# Matching Charge and Grease on the Surface of YbeY

## The chemical problem

The target is the endoribonuclease YbeY from Jonquetella anthropi, a member of a bacterial family known for its role in ribosomal RNA maturation. The site mixes two kinds of surface. Leucine, tryptophan, phenylalanine and proline side chains offer greasy contact, while glutamates and aspartates sit close by and carry negative charge. Exposed backbone groups also need hydrogen-bonding partners. A binder has to satisfy all three at once, and a side chain that suits one patch may offend its neighbor.

The structures discussed here are computed, as are the outcomes: no binding was measured, and every effect is a model's prediction.

Target sequence: MKVSLAWEKSEAGGLLEEWLASHQGDLSCVLEELYRENFPESSGWDELEISLQFLDEEAMAALNGQYRGENRPTDVLSFPLWENDGHLELPPAGGVLPLGDLVFCRPVLDANAAAAGTSVQSELALLLAHGALHLIAWDHDTEERRAAMWAVQERYRQRILERAGACVKEG

Starting minibinder sequence: MKKLIYIERRKNNTAYIYEYEDGSFEAEVIIEGVRFIVRGKSIHTIKKKAEAYFVRAKKIKAKI

Structure prediction before any mutation:
């Protein structure tokens, strides 16, 4: 099973879009590891596809307002296609499974990175892992589920940064 | 440049599918008045994704 990342180029993501383009192969490999470990049903498909989007603050606020009733930007919104009330309802196996959309707001990521004393790439890596888990119906609505999700997303954030850091040499 | 190649309607939901010059695809999927812009590398994938939105329309929720 492979993981593919698809996104529309925009101005909203800025340097993060360049970072994604430069490391797309490594990010896909790490997310494949994430899904092999945490999504056993994935063996039924040849490919899992994740759509990525960057929005500016105004567009994110509108989207967050429409879906969550909060008219303010947030760092990420995840739209799992196959979740129903905390469980996966998957289509028939075979071929490509589109998992859903991860939508990021770079100014919020920038602010969160500054507040945490980390790079914006580290914040994006964390939210990629976080969103990837949401797309397979993980959530953090109980203490136990939150602890499990936080542990896995942190582990995969580190794996992303290790792979992406190793590939920076080419120019 | 993108070019509209296909329109599909289901009840109050519509998908407009575009092809870009580089051969990639975009769907503008309108679900109960809310617009999603999604991408795909093949016509099969983008149509499958639009179908997923139509079928799952009432179950789509945003997670933070």
């Amino acid at each position: 099973m492979k993981v593919s990342l698809a996104w529309e180029k925009s101005e909203a993501g800025g340097l993060l879009e360049e970072w994604l383009a430069s490391h797309q192969g490594d990010l896909s490999c790490v997310l494949e590891e994430l899904y092999r470990e945490n999504f056993p049903e994935s063996s039924g498909w040849d490919e899992l596809e994740i759509s990525l989007q960057f929005l500016d603050e105004e567009a994110m606020a509108a989207l967050n307002g429409q879906y969550r009733g909060e008219n303010r930007p947030t760092d990420v919104l995840s739209f799992p296609l196959w979740e129903n009330d905390g469980h996966l309802e998957l289509p028939p196996a075979g071929g490509v499974l589109p998992l859903g959309d991860l939508v990021f707001c770079r100014p919020v990521l920038d602010a969160n990175a500054a507040a945490a004393g980390t790079s914006v790439q580290s914040e994006l890596a964390l939210l990629l892992a976080h969103g990837a888990l949401h797309l397979i119906a993980w959530d953090h609505d109980t203490e136990e589920r939150r602890a499990a999700m936080w542990a896995v997303q942190e582990r995969y954030r580190q794996r992303i940064l290790e792979r992406a850091g190793a590939c920076v040499k080419e120019g | 440049m993108k070019k509209l190649i296909y329109i599909e309607r289901r009840k109050n939901n519509t998908a407009y599918i575009y092809e870009y010059e580089d051969g990639s695809f975009e769907a503008e999927v309108i679900i109960e008045g809310v617009r999603f812009i999604v991408r795909g590398k093949s016509i099969h994938t983008i149509k499958k994704k639009a179908e997923a939105y139509f079928v799952r329309a009432k179950k789509i929720k945003a997670k933070i």

The starting binder meets the target with its fourth strand (residues 34 to 39), its helix (from about residue 45 to 59) and its C-terminal loop (residues 60 to 64). Each mutant below is compared with the working design, meaning the best design so far, which at first is the starting binder.

## 1. Threonine 45 to histidine with alanine 62 to leucine

This double mutant is predicted to bind much more weakly, so the working design stays unchanged. Threonine 45, on the helix, only grazes target Glu49 and Val96. Alanine 62, in the C-terminal loop, rests against target Tyr67, Arg68 and Phe79. The model does not place the mutant reliably, so there are no new contacts to compare. Both new side chains are larger than the old ones, and crowding is a possible cause, but the pair cannot be separated.

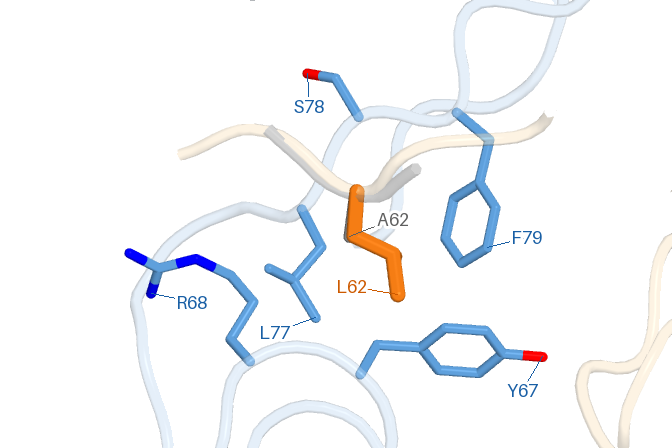
Alanine 62 to leucine, with the old side chain in gray, the new one in orange and target residues Tyr67, Arg68, Leu77, Ser78 and Phe79 in blue. Each close-up shows one of several predicted models, with close polar atoms joined by dashes; the text goes by what most predictions agree on, which may be fewer bonds.

## 2. Arginine 56 to lysine

Swapping this helix residue is predicted to be harmful, and arginine stays. In the working design, the Arg56 side chain hydrogen-bonds to the backbone of target Leu81, Trp82 and Glu83, lies against Trp82 and forms a salt bridge with Glu89. The mutant's pose is too uncertain to show what lysine does instead. Lysine keeps the positive charge but has fewer hydrogen-bonding groups, which probably makes it a poorer match for so many partners.

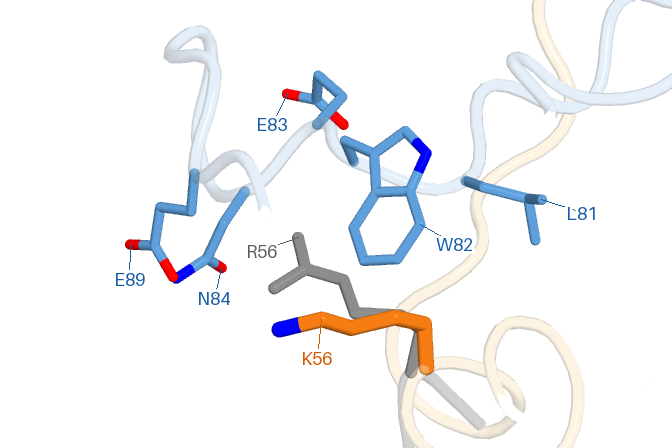
Arginine 56 to lysine, with target residues Leu81, Trp82, Glu83, Asn84 and Glu89.

## 3. Lysine 41 to asparagine

This swap, in the loop between strand 4 and the helix, is predicted to be neutral, and lysine is kept. Lys41 forms a salt bridge with target Glu47, whereas Asn41 makes no lasting contact with the target. Losing the charge pair at so little cost suggests that it contributes little to predicted binding.

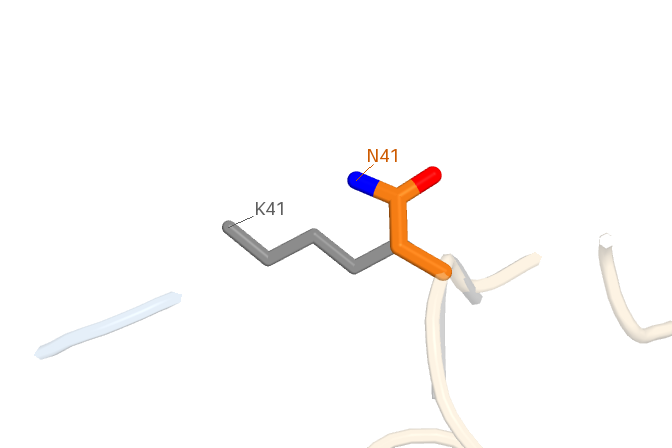
Lysine 41 to asparagine, with the old binder laid onto the new pose; no target residue is close enough to be drawn.

## 4. Lysine 41 to leucine

At the same position, leucine is predicted to improve binding, and it joins the working design. The salt bridge to target Glu47 gives way to contact with Ala6 and Glu49, and the backbone of residue 41 now hydrogen-bonds to Glu49. Elsewhere, binder Tyr20 and Arg39 both engage target Glu8 and Val38 touches Asp101, while Val34 leaves Tyr67 and Tyr53 loses its hydrogen bond to Asp101. A likely reason for the gain is that a greasy side chain can settle against Ala6.

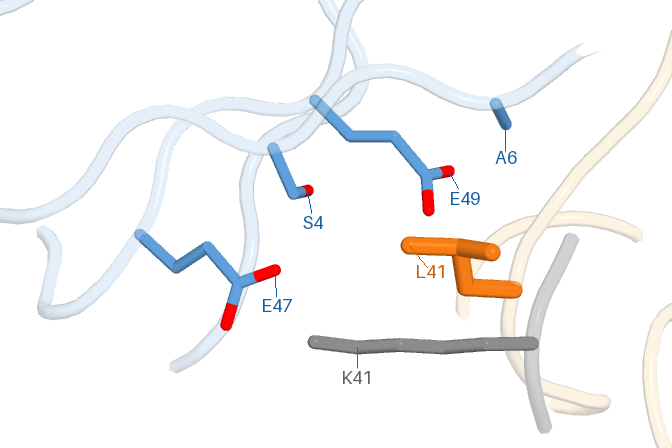
Lysine 41 to leucine, with target residues Ser4, Ala6, Glu47 and Glu49.

## 5. Arginine 39 to isoleucine

This strand 4 swap is predicted to be beneficial and is carried forward alongside Leu41. Arg39 lies against target Glu8 and forms a salt bridge with it. Ile39 gives up that charge pair but spreads over Trp7, Glu8, Ser51 and Gln53, and its backbone keeps the hydrogen bond to Ser51. The inference is that broader nonpolar contact, including contact with a tryptophan, is worth more here than one salt bridge.

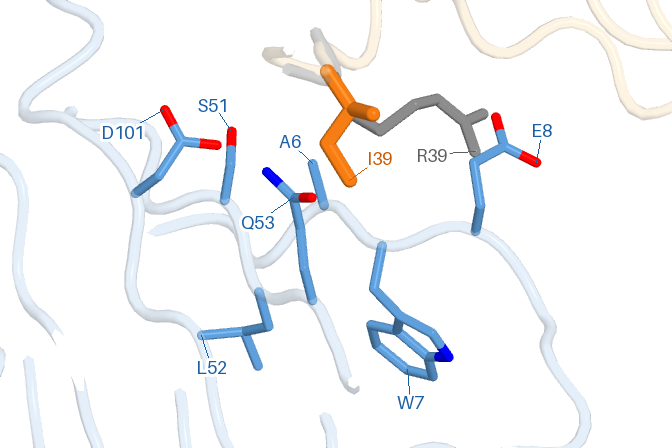
Arginine 39 to isoleucine, with target residues Ala6, Trp7, Glu8, Ser51, Leu52, Gln53 and Asp101.

## 6. Aspartate 22 to glutamate with lysine 63 to valine

Together these swaps are predicted to be strongly deleterious, and neither is kept. Asp22, in a loop, has no steady contact with the target. Lys63, in the C-terminal loop, has many: a backbone-to-backbone hydrogen bond with target Ser78, contact with Pro80 and His134, and salt bridges with Glu83 and Asp139. The mutant's pose is unreliable, so its contacts cannot be read. Valine cannot pair with the two acids, which may explain the loss, though the mutant does not isolate position 63.

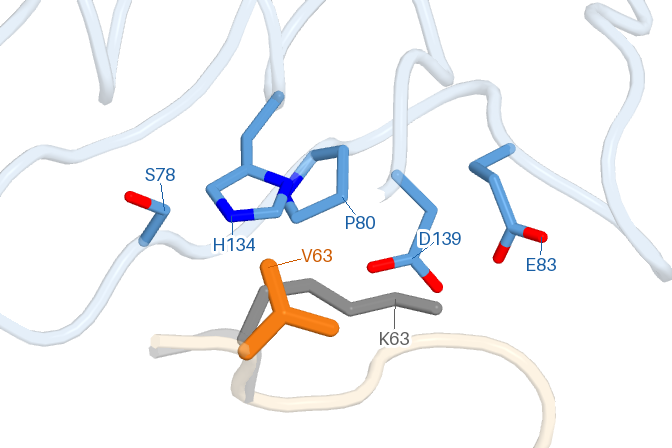
Lysine 63 to valine, with target residues Ser78, Pro80, Glu83, His134 and Asp139.

## 7. Leucine 41 to asparagine with lysine 48 to isoleucine

This pair is predicted to improve binding by a large margin, and both swaps enter the working design. The Asn41 side chain hydrogen-bonds to the backbone of target Leu5, while residue 41 keeps its contacts with Ala6 and Glu49 and its backbone bond to Glu49. On the helix, Lys48 hydrogen-bonds to the backbone of Val96 and touches Pro98; Ile48 drops the bond and lies against Trp82 and Pro98. Ile39 also gains contact with Ala6 and a backbone hydrogen bond to Asp101, though it loses contact with Ser51, and Thr45 reaches Pro98. Isoleucine plausibly suits the greasy Trp82 and Pro98 patch, but the mutant does not show how the benefit divides between the swaps.

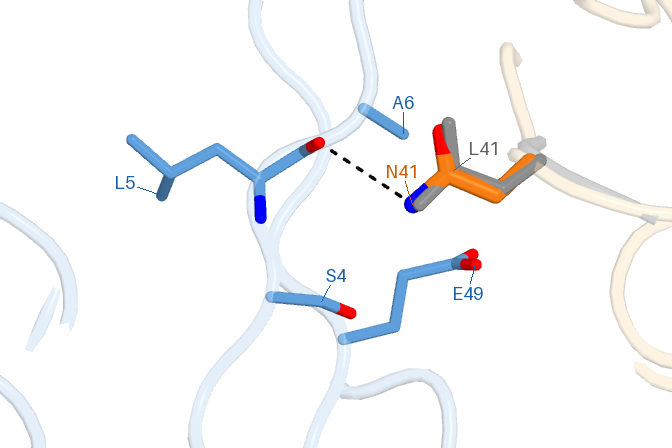
Leucine 41 to asparagine, with target residues Ser4, Leu5, Ala6 and Glu49.

## 8. Arginine 35 to valine with lysine 63 to aspartate

The double mutant is predicted to impair binding, so Arg35 and Lys63 remain. Residue 35, on strand 4, keeps its backbone hydrogen bond to target Gln66 after the swap. Asp63 keeps the backbone bond with Ser78 and the contact with His134, but loses Pro80 and sits near Glu83 and Asp139. Negative charge beside two acids is the likely problem, although the change at residue 35 could contribute.

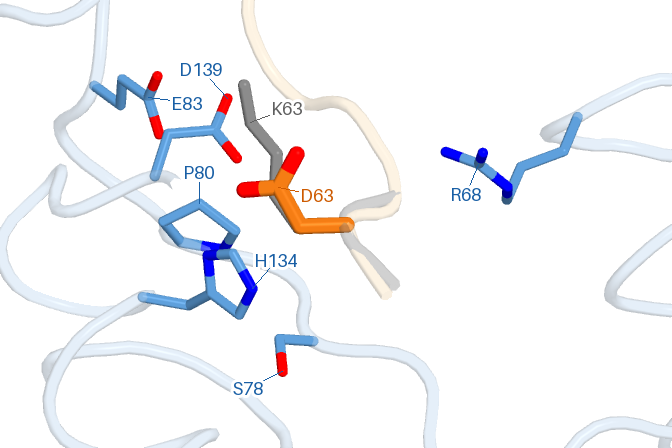
Lysine 63 to aspartate, with target residues Arg68, Ser78, Pro80, Glu83, His134 and Asp139.

## 9. Lysine 49 to asparagine

On the helix, this swap is predicted to weaken binding, and lysine stays. Lys49 hydrogen-bonds to target Ser51, lies against Leu81 and Pro98, and forms a salt bridge with Asp101. Asn49 retains only the contact with Leu81 and a hydrogen bond to Asp101. Ile39 also loses its contact with Gln53 and its backbone bond to Asp101. Asparagine is shorter and uncharged, which fits the loss of contacts.

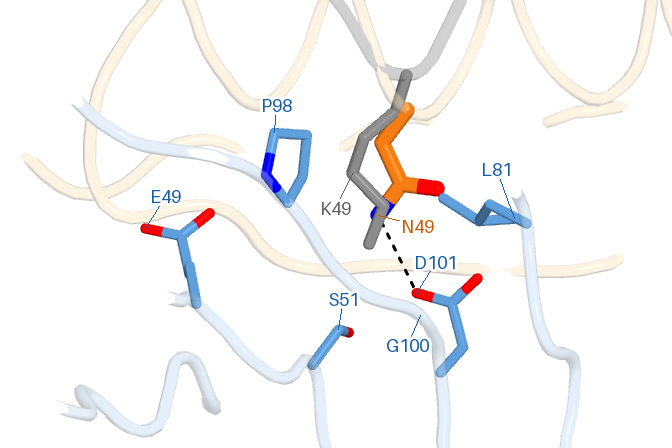
Lysine 49 to asparagine, with target residues Glu49, Ser51, Leu81, Pro98, Gly100 and Asp101.

## 10. Valine 38 to histidine

Histidine at this strand 4 position is predicted to be deleterious, and the working design keeps valine. Val38 rests against target Asp101, while His38 hydrogen-bonds to it. That apparent gain comes with losses next door, where Ile39 gives up its contact with Gln53 and its backbone hydrogen bond to Asp101. The larger, more polar side chain may disturb its neighbor, though the contacts do not prove it.

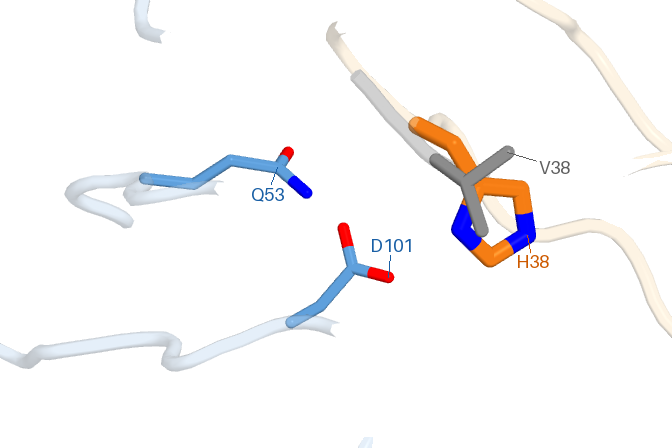
Valine 38 to histidine, with target residues Gln53 and Asp101.

## 11. Asparagine 41 to lysine

Restoring the original residue, now with Ile39 and Ile48 present, is predicted to be harmless but no better, so Asn41 stays. The asparagine side chain's hydrogen bond to the backbone of target Leu5 is lost, yet Lys41 lies against Leu5, Ala6 and Glu49, and the backbone bond to Glu49 persists. Contact along lysine's longer chain may make up for the missing bond.

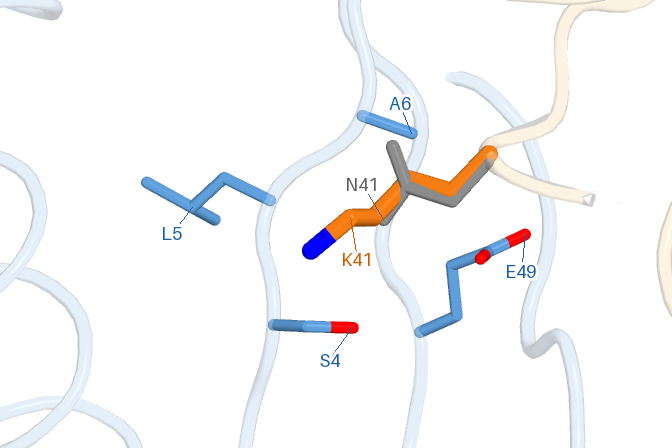
Asparagine 41 to lysine, with target residues Ser4, Leu5, Ala6 and Glu49.

## 12. Lysine 61 to phenylalanine with lysine 63 to arginine

Binding is predicted to be much weaker with this pair, and both lysines stay. At position 61, in the C-terminal loop, lysine and phenylalanine alike only brush target Ser78, Phe79 and Pro80. Arg63 keeps the backbone bond with Ser78, the salt bridges to Glu83 and Asp139 and the contact with His134, losing only Pro80. Farther away, Val38 and the Ile39 backbone let go of Asp101, and Lys59 leaves Asn84. These changes do not clearly explain so large a drop, nor do they say which swap is responsible.

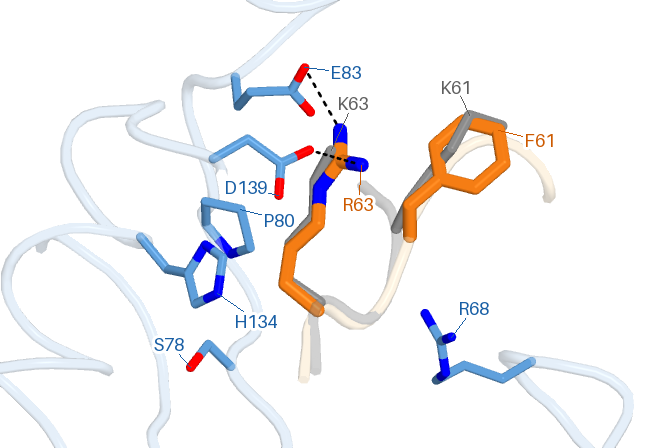
Lysine 63 to arginine and lysine 61 to phenylalanine, with target residues Arg68, Ser78, Pro80, Glu83, His134 and Asp139.

## 13. Phenylalanine 36 to tyrosine

The model sees this strand 4 swap as neutral, and phenylalanine is retained. Both side chains lie against target Tyr67, and no other contact changes. Since both are aromatic and similar in size, the added hydroxyl appears to be tolerated without earning anything.

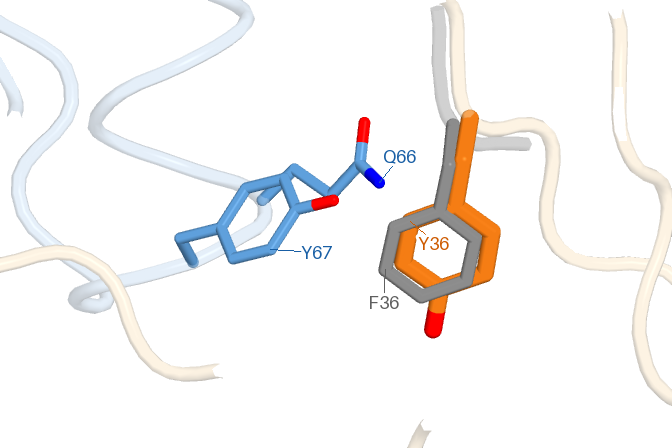
Phenylalanine 36 to tyrosine, with target residues Gln66 and Tyr67.

## 14. Asparagine 41 to aspartate

This swap is predicted to be severely harmful, and Asn41 stays. Asp41 has no steady contact with the target, so the bonds to Leu5 and Glu49 and the contact with Ala6 all vanish. Tyr20 moves off Glu8, Val38 off Asp101, and Ile39 loses its backbone bond to Ser51. New contacts, including a salt bridge from Lys49 to target Glu49, do not compensate. Repulsion between the new negative charge and nearby Glu49 is a reasonable explanation.

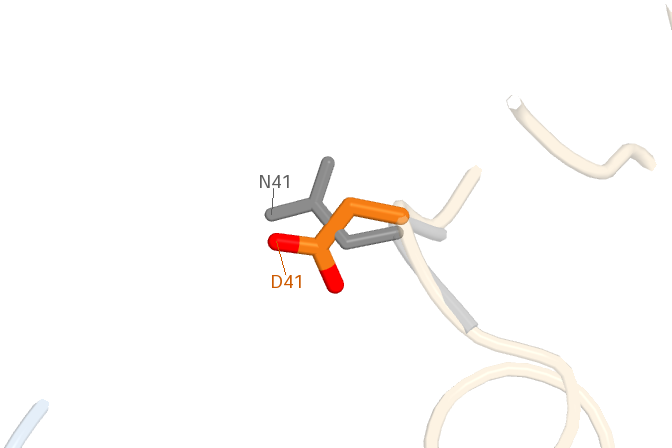
Asparagine 41 to aspartate, with the old binder laid onto the new pose; no target residue is close enough to be drawn.

## 15. Alanine 52 to isoleucine

Enlarging this helix residue is predicted to impair binding greatly, so alanine remains. Ala52 touches target Trp82; Ile52 touches both Leu81 and Trp82. The local gain coincides with damage at binder Arg56, which loses its contact with Trp82, its hydrogen bond to that residue's backbone and its salt bridge with Glu89. The bulkier side chain probably crowds the space that Arg56 needs.

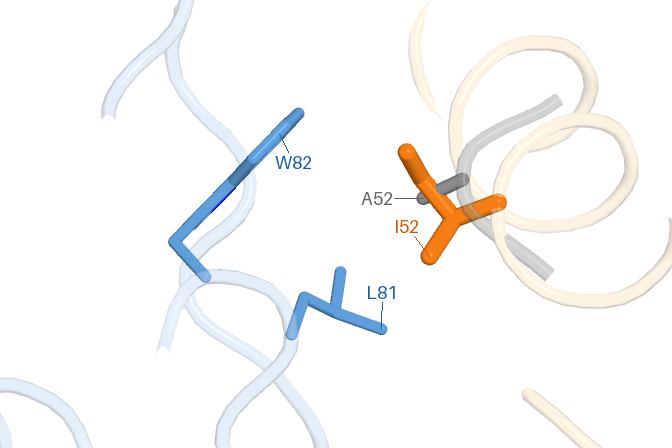
Alanine 52 to isoleucine, with target residues Leu81 and Trp82.

## 16. Isoleucine 37 to threonine

This strand 4 mutant is predicted to bind far more weakly, and the swap is dropped. Residue 37 meets the target through a backbone hydrogen bond to Gln53, which survives. Tyr53 gains a hydrogen bond to Asp101, while Val38 and the Ile39 backbone lose their contacts with that same residue. Threonine is more polar than isoleucine, but the contacts do not explain the size of the effect.

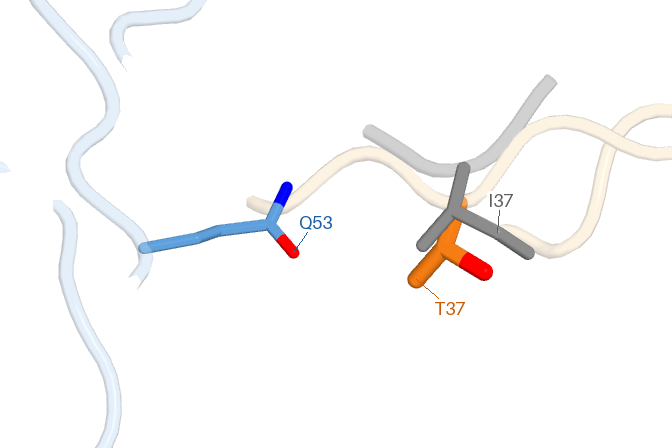
Isoleucine 37 to threonine, with target residue Gln53.

## 17. Isoleucine 60 to valine

Though small, this swap in the C-terminal loop is predicted to be highly deleterious, and isoleucine is kept. Ile60 lies against target Leu81; Val60 meets Phe79 instead. Phe36 gains contact with Leu63 and Phe79 of the target, but Ile39 loses Gln53 and its backbone bond to Asp101. Valine's smaller size may cost it Leu81, although that alone seems too little to account for the whole drop.

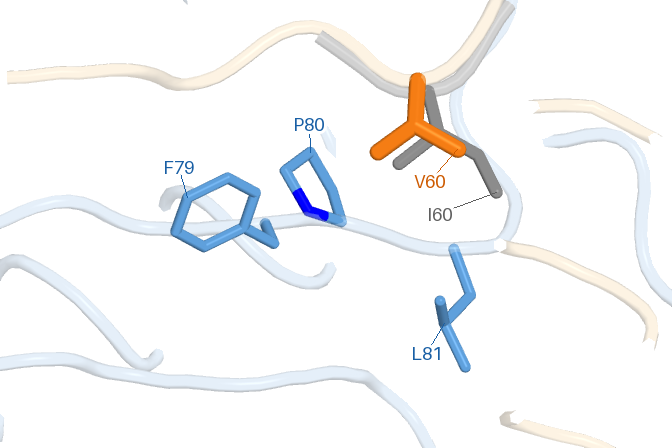
Isoleucine 60 to valine, with target residues Phe79, Pro80 and Leu81.

## 18. Tyrosine 20 to isoleucine with isoleucine 64 to lysine

As a pair, these swaps are predicted to be neutral, and the working design is unchanged. Tyr20, on strand 2, hydrogen-bonds to target Glu8 and touches it; Ile20 keeps only the touch. At the C-terminus, Lys64 loses Thr74 but stays against Arg68 and gains a salt bridge with Glu70, with Arg72 uncomfortably near. The backbone bonds from residue 64 to His130, His134 and His140 persist. Gains and losses may offset each other, but the pair cannot show how each swap fares alone.

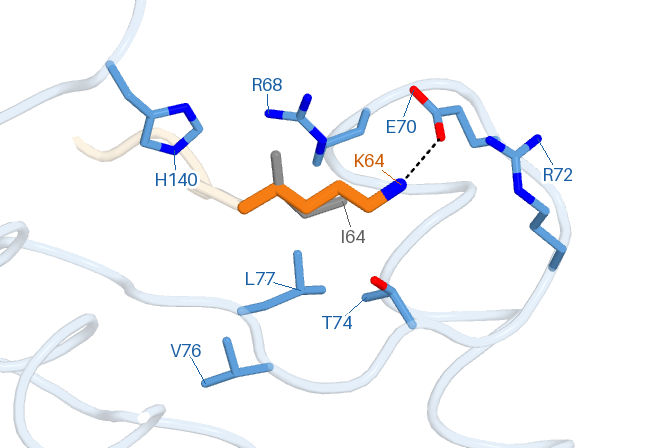
Isoleucine 64 to lysine, with target residues Arg68, Glu70, Arg72, Thr74, Val76, Leu77 and His140.

## 19. Lysine 63 to methionine

Made alone, this swap is predicted to be strongly harmful, and lysine stays. Met63 keeps the backbone bond with target Ser78 and still touches Pro80, His134 and Asp139, but the salt bridges to Glu83 and Asp139 are gone. Arg56 also loses its hydrogen bond to the backbone of Trp82. Because methionine is long but uncharged, the result points to lysine's positive charge as the missing ingredient.

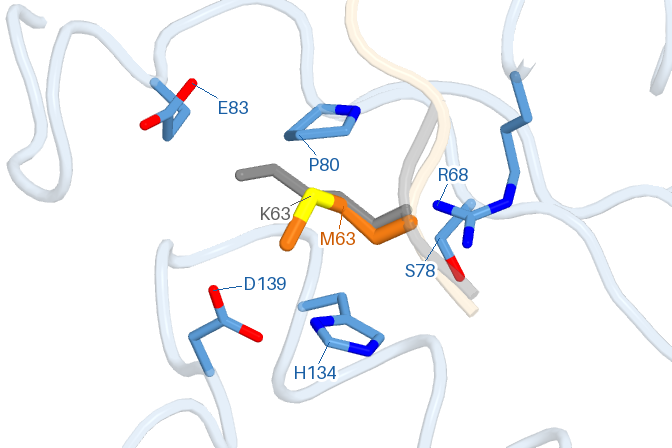
Lysine 63 to methionine, with target residues Arg68, Ser78, Pro80, Glu83, His134 and Asp139.

## The overall best

The best design is the one formed in the seventh trial. It carries arginine 39 to isoleucine, lysine 41 to asparagine and lysine 48 to isoleucine, and is predicted to bind much more tightly than the starting binder.

Final sequence: MKKLIYIERRKNNTAYIYEYEDGSFEAEVIIEGVRFIVIGNSIHTIKIKAEAYFVRAKKIKAKI

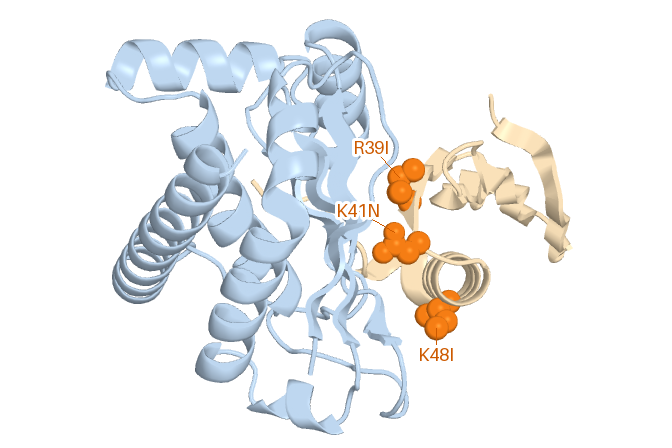
The whole final complex, with the target in pale blue, the binder in pale orange and the side chains that differ from the start as orange spheres.

## What this target wants from a binder

The predictions favor positive charge where the target is acidic. Lys63, between Glu83 and Asp139, is the clearest case: methionine alone is harmful, and valine, aspartate and arginine all fail in paired mutants. The arginine result warns that charge may not be sufficient. Arg56 and Lys49 also earn their places, and neither lysine at 56 nor asparagine at 49 replaces them well.

Greasy side chains are favored where they can spread over nonpolar surface. Isoleucine suits position 39, beside Trp7, and probably position 48, against Trp82 and Pro98, though the latter was tested only together with a change at 41. Position 60 prefers isoleucine to valine, position 37 isoleucine to threonine, and position 38 valine to histidine. An aromatic residue serves at 36, where phenylalanine and tyrosine do equally well.

Position 41 is forgiving, accepting asparagine or lysine, with leucine helpful in the earlier design, but aspartate should be avoided near Glu49. Position 52 calls for a small residue, since isoleucine there appears to disturb Arg56. Enlarging positions 45 and 62 together is also disfavored, with the blame unassigned. The broad advice is to keep the lysines and arginine that face acids, fill the greasy patches without crowding them, and add no negative charge beside the target's own.